Mutating a nanobody against a DUF1398 domain-containing protein

The most distinctive residue at this site is an aspartate on a target helix, whose negative charge sits close to a patch of proline and aromatic side chains. The target is a DUF1398 domain-containing protein from Alphaproteobacteria, and the binder is a nanobody. Every structure and binding effect described here is computed, not measured.

Target sequence: MTEEQKAVALACLRGAEDDSIAFPDGVGRLLAAGFERYAIDYARATAFYYLPSGESVELSANRIDAVIGERLDVIALRAAITEAQANGPDYSYARFSMKAMTAGCAGYLVSFSGRRALYWGRTGETHVEHFPD

Starting nanobody: QVQLQESGGGLVQAGGSLRLSCAASRSVFRGARFNWYRQPPGMQRELVATIRSDGDTDYADSVKGRFTISRDRARNTVYLQMNSLKPEDTGVYYCNAERYFGMSFGAVDYWGQGTQVTVSS

Co-folded model of the target and the binder:
């Protein structure tokens, strides 16, 4: 993995965390740099970015101060995912993450090749959000 | 409630320059893509320039090399610097913000009210 690729992953992570980079722009930059997927683990405060070759980089993510709910509440998770589209002026990645964790989300994976986001919980329950098309 | 406000339009001679401003609210500015559109007299609105949230820019062929889109994060403002203006550049210029929240490809669109640009020969 090149230093340029690692720099793109770090920039996209920080831009997502401080709400300065829109999700489609982050996906586009990661794809252009050759990444196929990334994942966030809330308990470890860690992000993982993967190439199709199997190479990866591990980055420290911001720690979210919230308890991860015992089971996955899909209704609450969906509400957190779509809240920004209801014009929530206080929306931020940190608030989304707190709501997702309270709803039982322990982490997620965004697959560009699979065109989906997979949210997973402490029980192994999952929820999939597909990319549009 | 007004989320975007354009300014800086006016009358200018061909070959002149203008700088348009689009002041955005804090809630709209962060994480948005910004577009400038224009509507020439009697014509449909057309895309002129785009600045992505990551800073990448794109331009319509008709303005490439003459117009520059930029932003000032400290002032929550997007600019369109228009140089070498032509009578064909005459129209109402609109600022548009595409605001994305979370891990979503669906945007919330915000539009300004427009600012008139008139280029005399």

Numbering is sequential along each chain and follows no antibody scheme. In the starting model, the nanobody's CDR1 and CDR2 loops meet that aspartate, Asp25, and the target loop before it, while CDR3 covers the patch around target Phe23 and Pro24. Mutations are always in the nanobody. Each variant is built on and compared with the running best, initially the starting design.

The first variant changes Arg52 to Ser in CDR2, where the arginine lies against target Asp25 and forms a salt bridge with it. Predicted binding is greatly reduced, and the nanobody has no reliable placement. Serine is short and neutral, so it probably cannot replace the arginine's reach or charge.

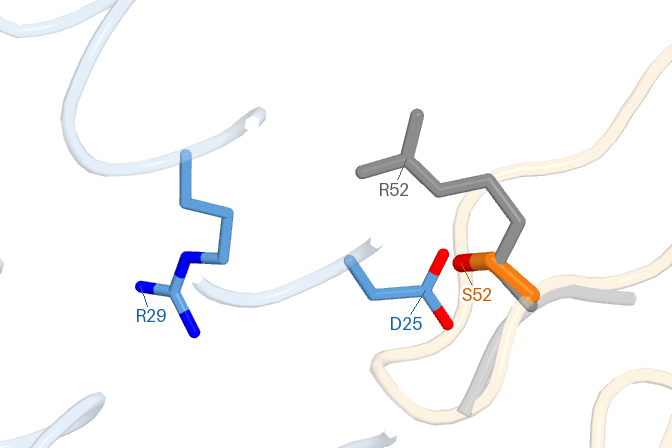
Arg52 to Ser near target Asp25 and Arg29, with the old side chain in gray, the new one in orange and target residues in blue. Here and below, any dashes link polar atoms that lie close in one sampled model; a bond that most other predictions lack is treated as absent in the text.

Next come Gly31 to Arg in CDR1 and Met103 to Phe in CDR3. The glycine makes a backbone hydrogen bond with target Asp19, and the methionine rests on target Phe23, Phe96, Tyr108 and Tyr119. The pair ranks lower. Arg31 forms a salt bridge with Asp19 but lacks the backbone bond, while Phe103 gains target Tyr93 and leaves Tyr108 and Tyr119. The losses may outweigh the gains, though neither mutation can be singled out.

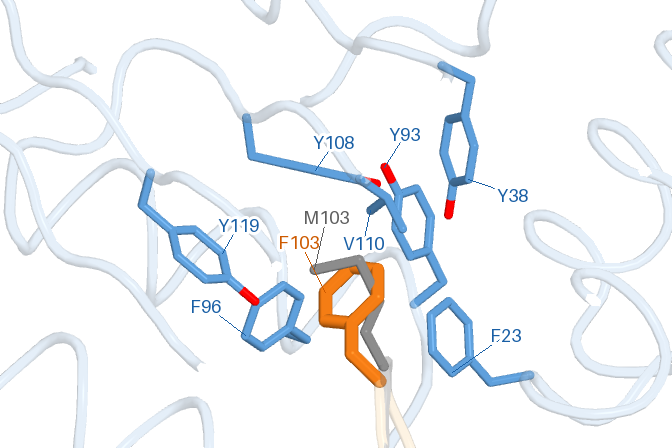
Met103 to Phe among target residues including Phe23, Tyr93, Phe96, Tyr108 and Tyr119.

Arg33 to Asn alters the CDR1 residue that supplies the other salt bridge to target Asp25. The modelled interaction gets much weaker, with no dependable bound structure. Asparagine can hydrogen bond but is shorter and uncharged, which suggests that polarity alone is not enough here.

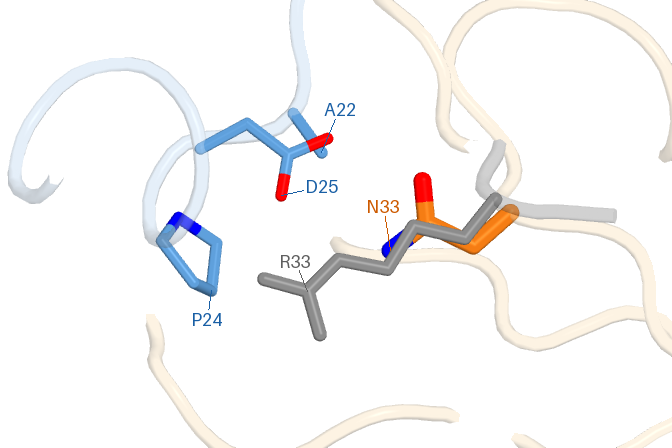
Arg33 to Asn beside target Ala22, Pro24 and Asp25.

Ser53 to Asp is combined with Gly106 to Pro. The CDR2 serine nestles against target Ile21 and Ala22 and hydrogen bonds to the Ala22 backbone and to Asp25, whereas the CDR3 glycine has no consistent contact. This variant ranks far lower and cannot be placed with confidence. A carboxylate beside Asp25 would be expected to repel it, although the proline could also distort CDR3.

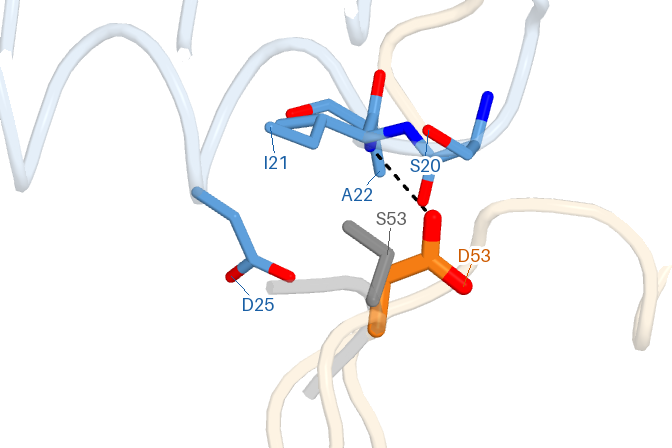
Ser53 to Asp with target Ser20, Ile21, Ala22 and Asp25.

Another variant takes Arg52 to Met and Ser53 to Gly, changing a salt-bridge partner and a hydrogen-bond partner of target Asp25 together. It is computed to be very unfavorable, and no convincing complex emerges. Methionine keeps much of arginine's length without its charge, and glycine has no hydroxyl, so the aspartate is plausibly left short of polar partners.

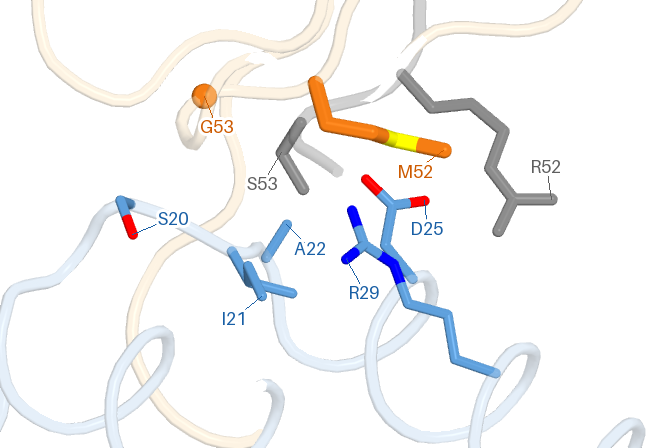
Arg52 to Met and Ser53 to Gly near target Ile21, Ala22, Asp25 and Arg29.

Ser53 to Pro changes only the serine that bonds to target Ala22 and Asp25. Predicted binding drops sharply, leaving the pose uncertain. Proline has neither a hydroxyl nor a backbone NH to donate, and it restricts the loop's shape, any of which could break this hydrogen-bond network.

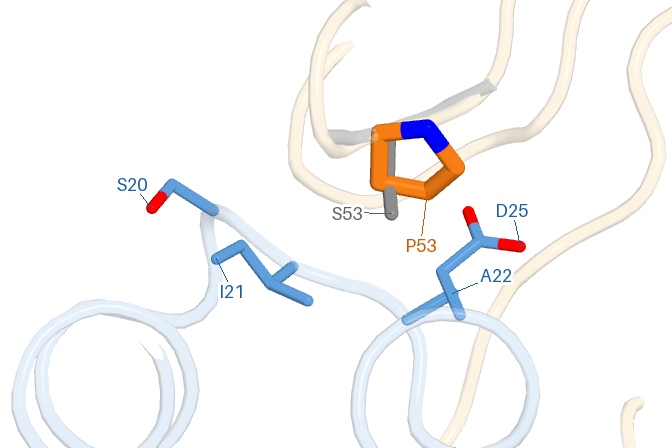
Ser53 to Pro, overlaid on the earlier design's pose, with target Ser20, Ile21, Ala22 and Asp25.

Ser53 to Thr arrives with Tyr100 to Val. The serine again is the one bonded to target Ala22 and Asp25, and the CDR3 tyrosine lies over target Ala22 and Pro24. The result ranks much lower, without a trustworthy binding geometry. Threonine keeps the hydroxyl, but its extra methyl may crowd the site, or valine may be too small to cover Pro24.

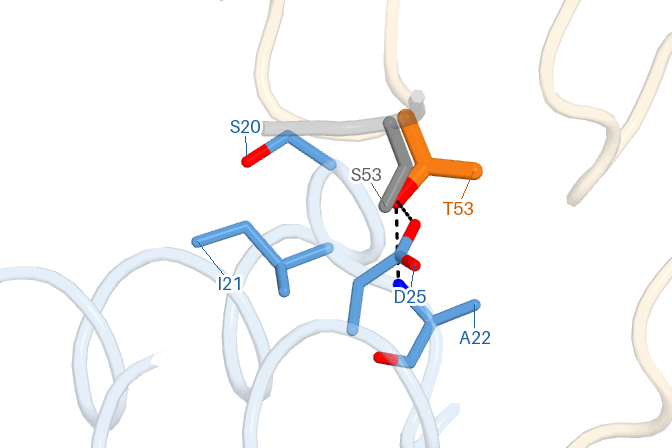
Ser53 to Thr next to target Ser20, Ile21, Ala22 and Asp25.

The next pair is Ser27 to Tyr in CDR1 and Gly102 to Lys in CDR3. The serine touches target Pro89, and the glycine only grazes target Phe23 and Tyr91. The modelled interaction is far weaker. Tyr27 still meets Pro89 and Lys102 adds a salt bridge to target Asp19, but nanobody Met103 loses target Tyr119. These contacts hardly explain so large a drop; perhaps CDR3 needs glycine's backbone freedom at 102.

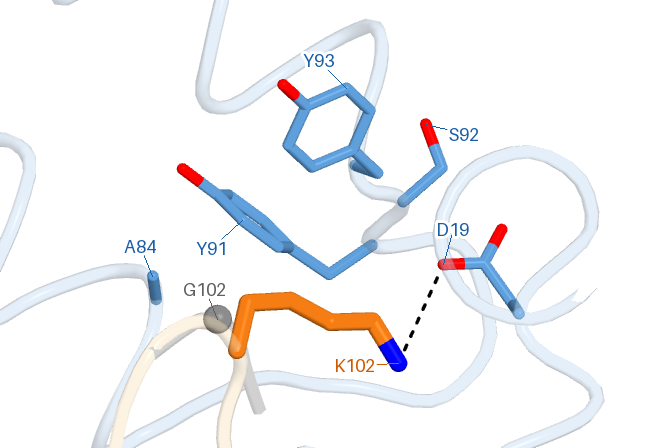
Gly102 to Lys with target Asp19, Ala84, Tyr91, Ser92 and Tyr93.

Tyr110 to Lys, at the end of CDR3, replaces a residue that hydrogen bonds to target Asn87. Predicted binding is reduced. The flexible lysine finds no lasting partner on the target, so the missing bond is the simplest explanation.

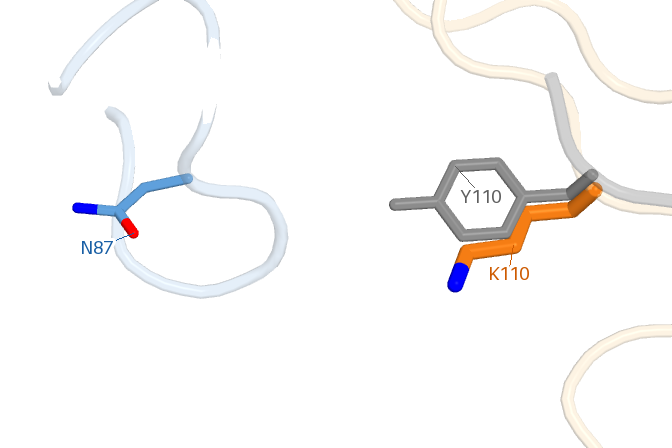
Tyr110 to Lys beside target Asn87.

Arg52 to Gly returns to the CDR2 salt bridge with target Asp25. It ranks lower. The glycine only brushes Asp25, and nanobody Met103 slips off target Phe96. Lost charge pairing fits every replacement at 52, but the contacts do not explain why glycine costs less than serine.

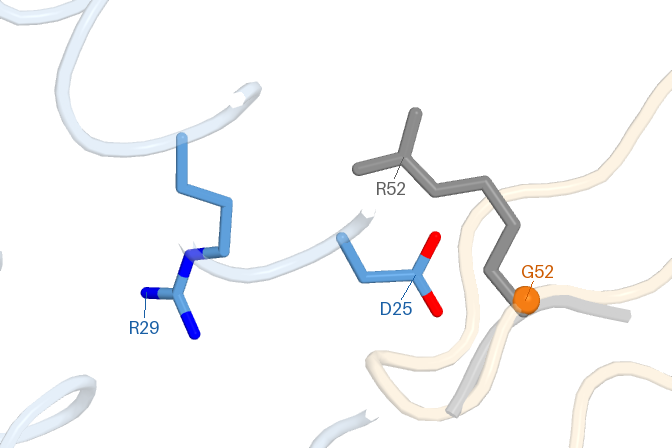
Arg52 to Gly near target Asp25 and Arg29.

Still on the starting design, Arg99 to Lys and Tyr100 to Phe change neighbors in CDR3. The arginine has no regular target contact, and the tyrosine covers target Ala22 and Pro24. Predicted binding is improved, and this becomes the running best. Phe100 keeps both contacts, Lys99 makes no steady one, and nanobody Arg52 gains a hydrogen bond to the backbone of target Asp25. A plain phenyl ring may suit the nonpolar alanine and proline better, but either mutation could be responsible.

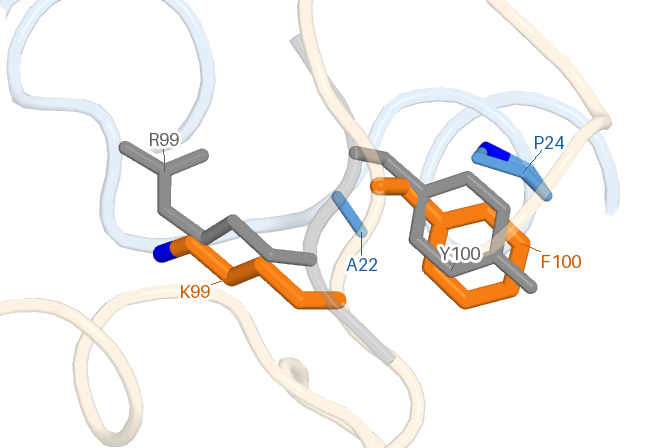
Arg99 to Lys and Tyr100 to Phe with target Ala22 and Pro24.

On that background come Gly31 to Met and Phe105 to Val. The glycine now lightly touches target Asp19, Ser20 and Ala22, while the CDR3 phenylalanine sits among target Phe23, Pro24, Val27, Phe131 and Pro132. The combination is computed to be strongly unfavorable and yields no reliable pose. Valine probably cannot span that broad hydrophobic surface, though the methionine may contribute too.

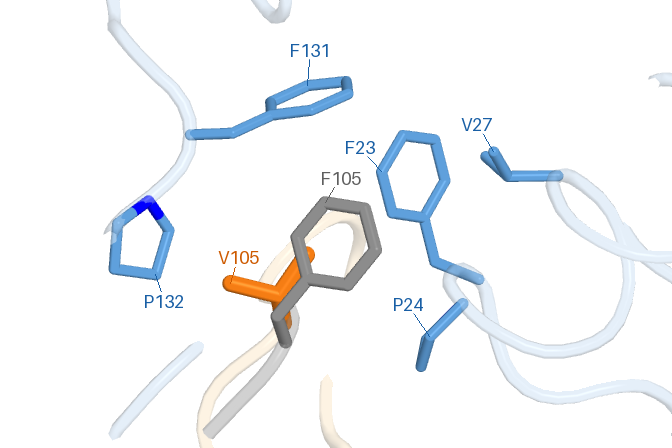
Phe105 to Val among target Phe23, Pro24, Val27, Phe131 and Pro132.

Phe101 to Gly removes a CDR3 ring that, in the running best, leans on target Gln85 and Gly88. The modelled interaction gets stronger, and the mutation is carried forward. Gly101 itself only skims target Ala84 and Gln85, but neighboring Gly102 now makes a backbone-to-backbone hydrogen bond with Ala84. Nanobody Arg30 also gains a salt bridge to target Asp19, while Met103 gives up target Tyr119. A smaller, more flexible residue likely lets the loop's main chain settle against the target.

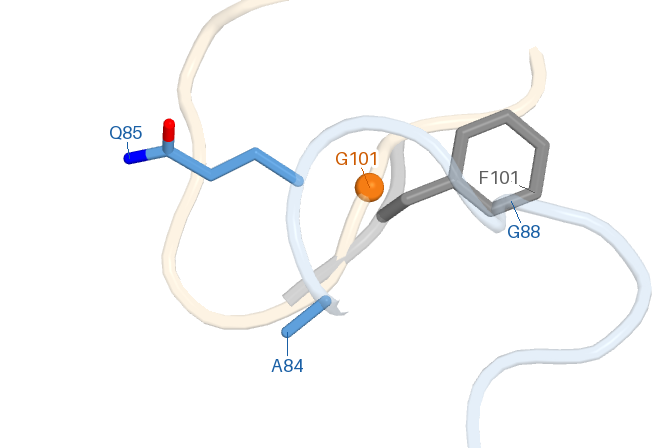
Phe101 to Gly beside target Ala84, Gln85 and Gly88.

Asp56 to Glu is then paired with Gly101 to Gln. The CDR2 aspartate has no persistent contact, and the glycine lies just within reach of target Ala84 and Gln85. Predicted binding falls steeply. Glu56 remains unengaged, and Gln101 rests against Gln85. This fits the idea that bulk at 101 hinders the loop, although an effect from Glu56 cannot be excluded.

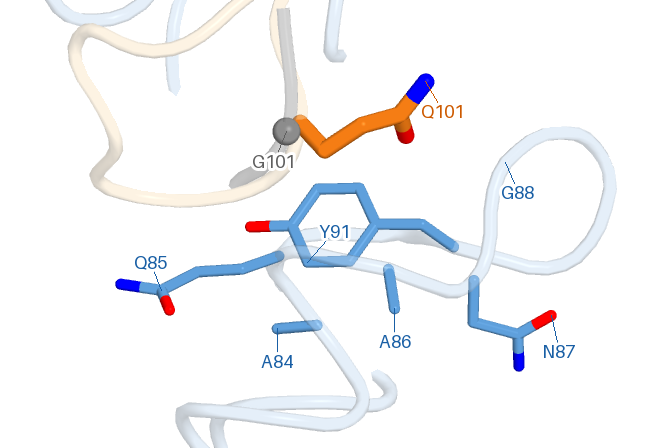
Gly101 to Gln with target Ala84 through Gly88 and Tyr91.

Ser53 to Tyr puts an aromatic residue where the serine touches target Ile21 and bonds to Ala22 and Asp25. The variant ranks far lower, and its placement is unresolved. Tyrosine carries its hydroxyl much farther from the backbone, and its ring probably does not fit. Together with the other replacements at 53, this points to a snug site with strict hydrogen-bond geometry.

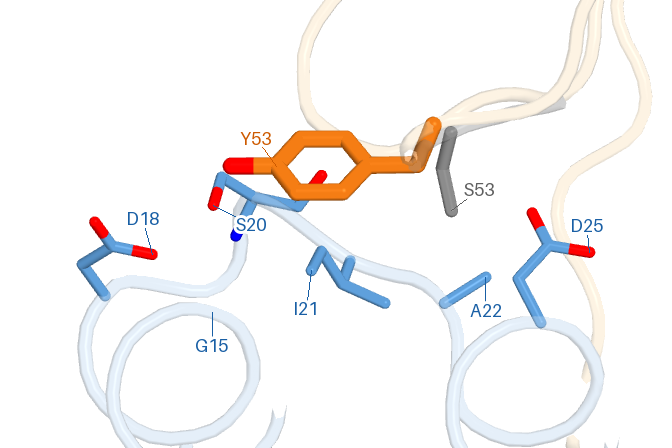
Ser53 to Tyr, overlaid on the earlier design's pose, near target Asp18, Ser20, Ile21, Ala22 and Asp25.

Gly31 to Arg and Met103 to Phe are now applied to the design carrying Lys99, Phe100 and Gly101. Here Gly31 makes only glancing contact with target Asp19 through Ala22, and Met103 touches target Phe23 and Tyr108. The pair ranks higher and joins the running best. Arg31 makes both a salt bridge and a backbone hydrogen bond with Asp19, bonds to target Asn87, and lies along target Ala22 and Tyr91. Phe103 meets target Phe23, Tyr93, Phe96 and Tyr108, and its backbone bonds to target Gln85, although nanobody Phe105 loses target Val27.

The same two mutations rank lower on the starting design, so their effect depends on the background. Plausibly the altered CDR3 makes room for the arginine and seats the new ring better among the target's aromatics.

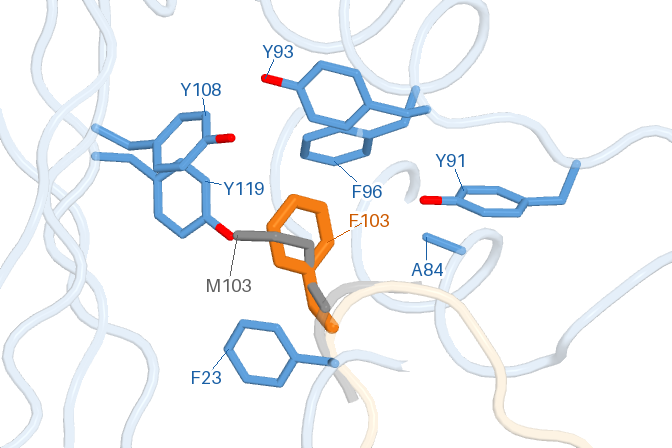
Met103 to Phe with target residues including Phe23, Tyr91, Tyr93, Phe96 and Tyr108.

Arg31 to Tyr and Ser53 to Asp change the residue bridging target Asp19 and Asn87 and the one bonded to target Ala22 and Asp25. The modelled interaction weakens greatly, and no credible pose remains. Removing a positive charge and adding a negative one probably both work against this acidic surface, though their shares are unknown.

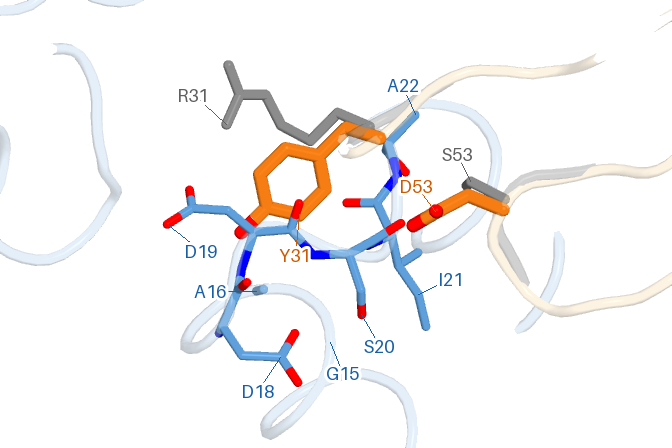
Arg31 to Tyr and Ser53 to Asp, overlaid on the earlier design's pose, near target Asp18 through Ala22.

Arg31 to Gln, on its own, replaces the arginine that engages target Asp19, Ala22, Asn87 and Tyr91. It is computed to be unfavorable. Gln31 still touches Asp19 and Ala22 and bonds to Asn87, but the salt bridge, the backbone bond and the Tyr91 contact are gone. New hydrogen bonds from nanobody Lys99 and Phe100 to Asn87 apparently do not compensate, which suggests that arginine's charge and length matter.

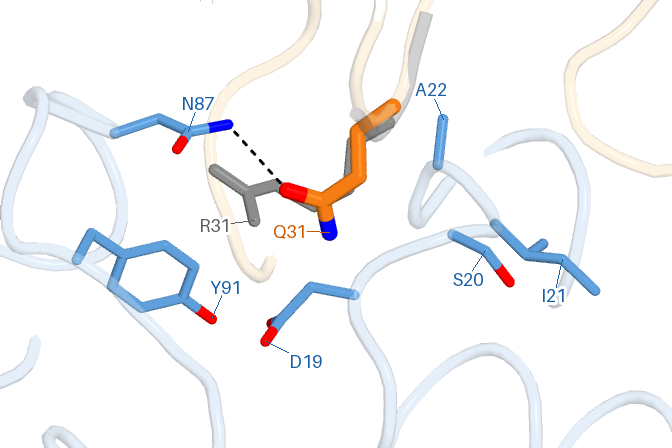
Arg31 to Gln with target Asp19, Ala22, Asn87 and Tyr91.

The best design overall carries Gly31 to Arg, Arg99 to Lys, Tyr100 to Phe, Phe101 to Gly and Met103 to Phe. It ranks far higher than the start, and its interface is predicted with confidence.

Final nanobody: QVQLQESGGGLVQAGGSLRLSCAASRSVFRRARFNWYRQPPGMQRELVATIRSDGDTDYADSVKGRFTISRDRARNTVYLQMNSLKPEDTGVYYCNAEKFGGFSFGAVDYWGQGTQVTVSS

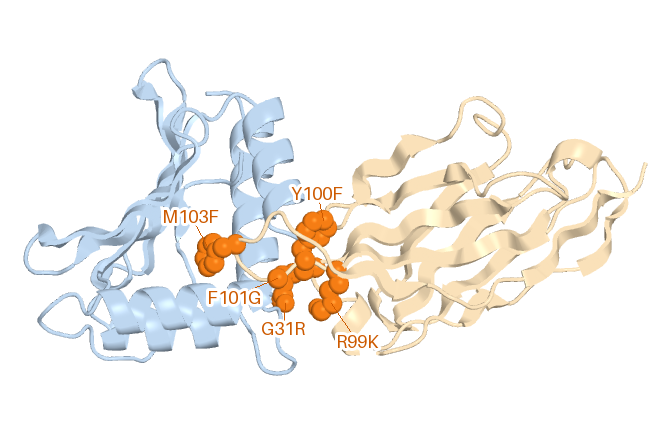
The whole final complex, with the target in pale blue, the nanobody in pale orange and the side chains that differ from the start as orange spheres.

For this target, the predictions favor positive charge facing the aspartates: nanobody Arg33 and Arg52 at target Asp25 and, with the altered CDR3, Arg31 at target Asp19. They favor a small hydrogen-bonding serine at nanobody position 53. In CDR3, they favor aromatic rings at 100, 103 and 105 over the hydrophobic surface around target Phe23 and Pro24, with glycines at 101 and 102 where the main chain approaches target Ala84.

The changes to avoid, on these predictions, are neutralizing those arginines, replacing Ser53 and putting lysine at 110. Bulk at 101 is also disfavored, as are a long side chain at 102 and a small one at 105, although those last two cautions rest on paired mutations.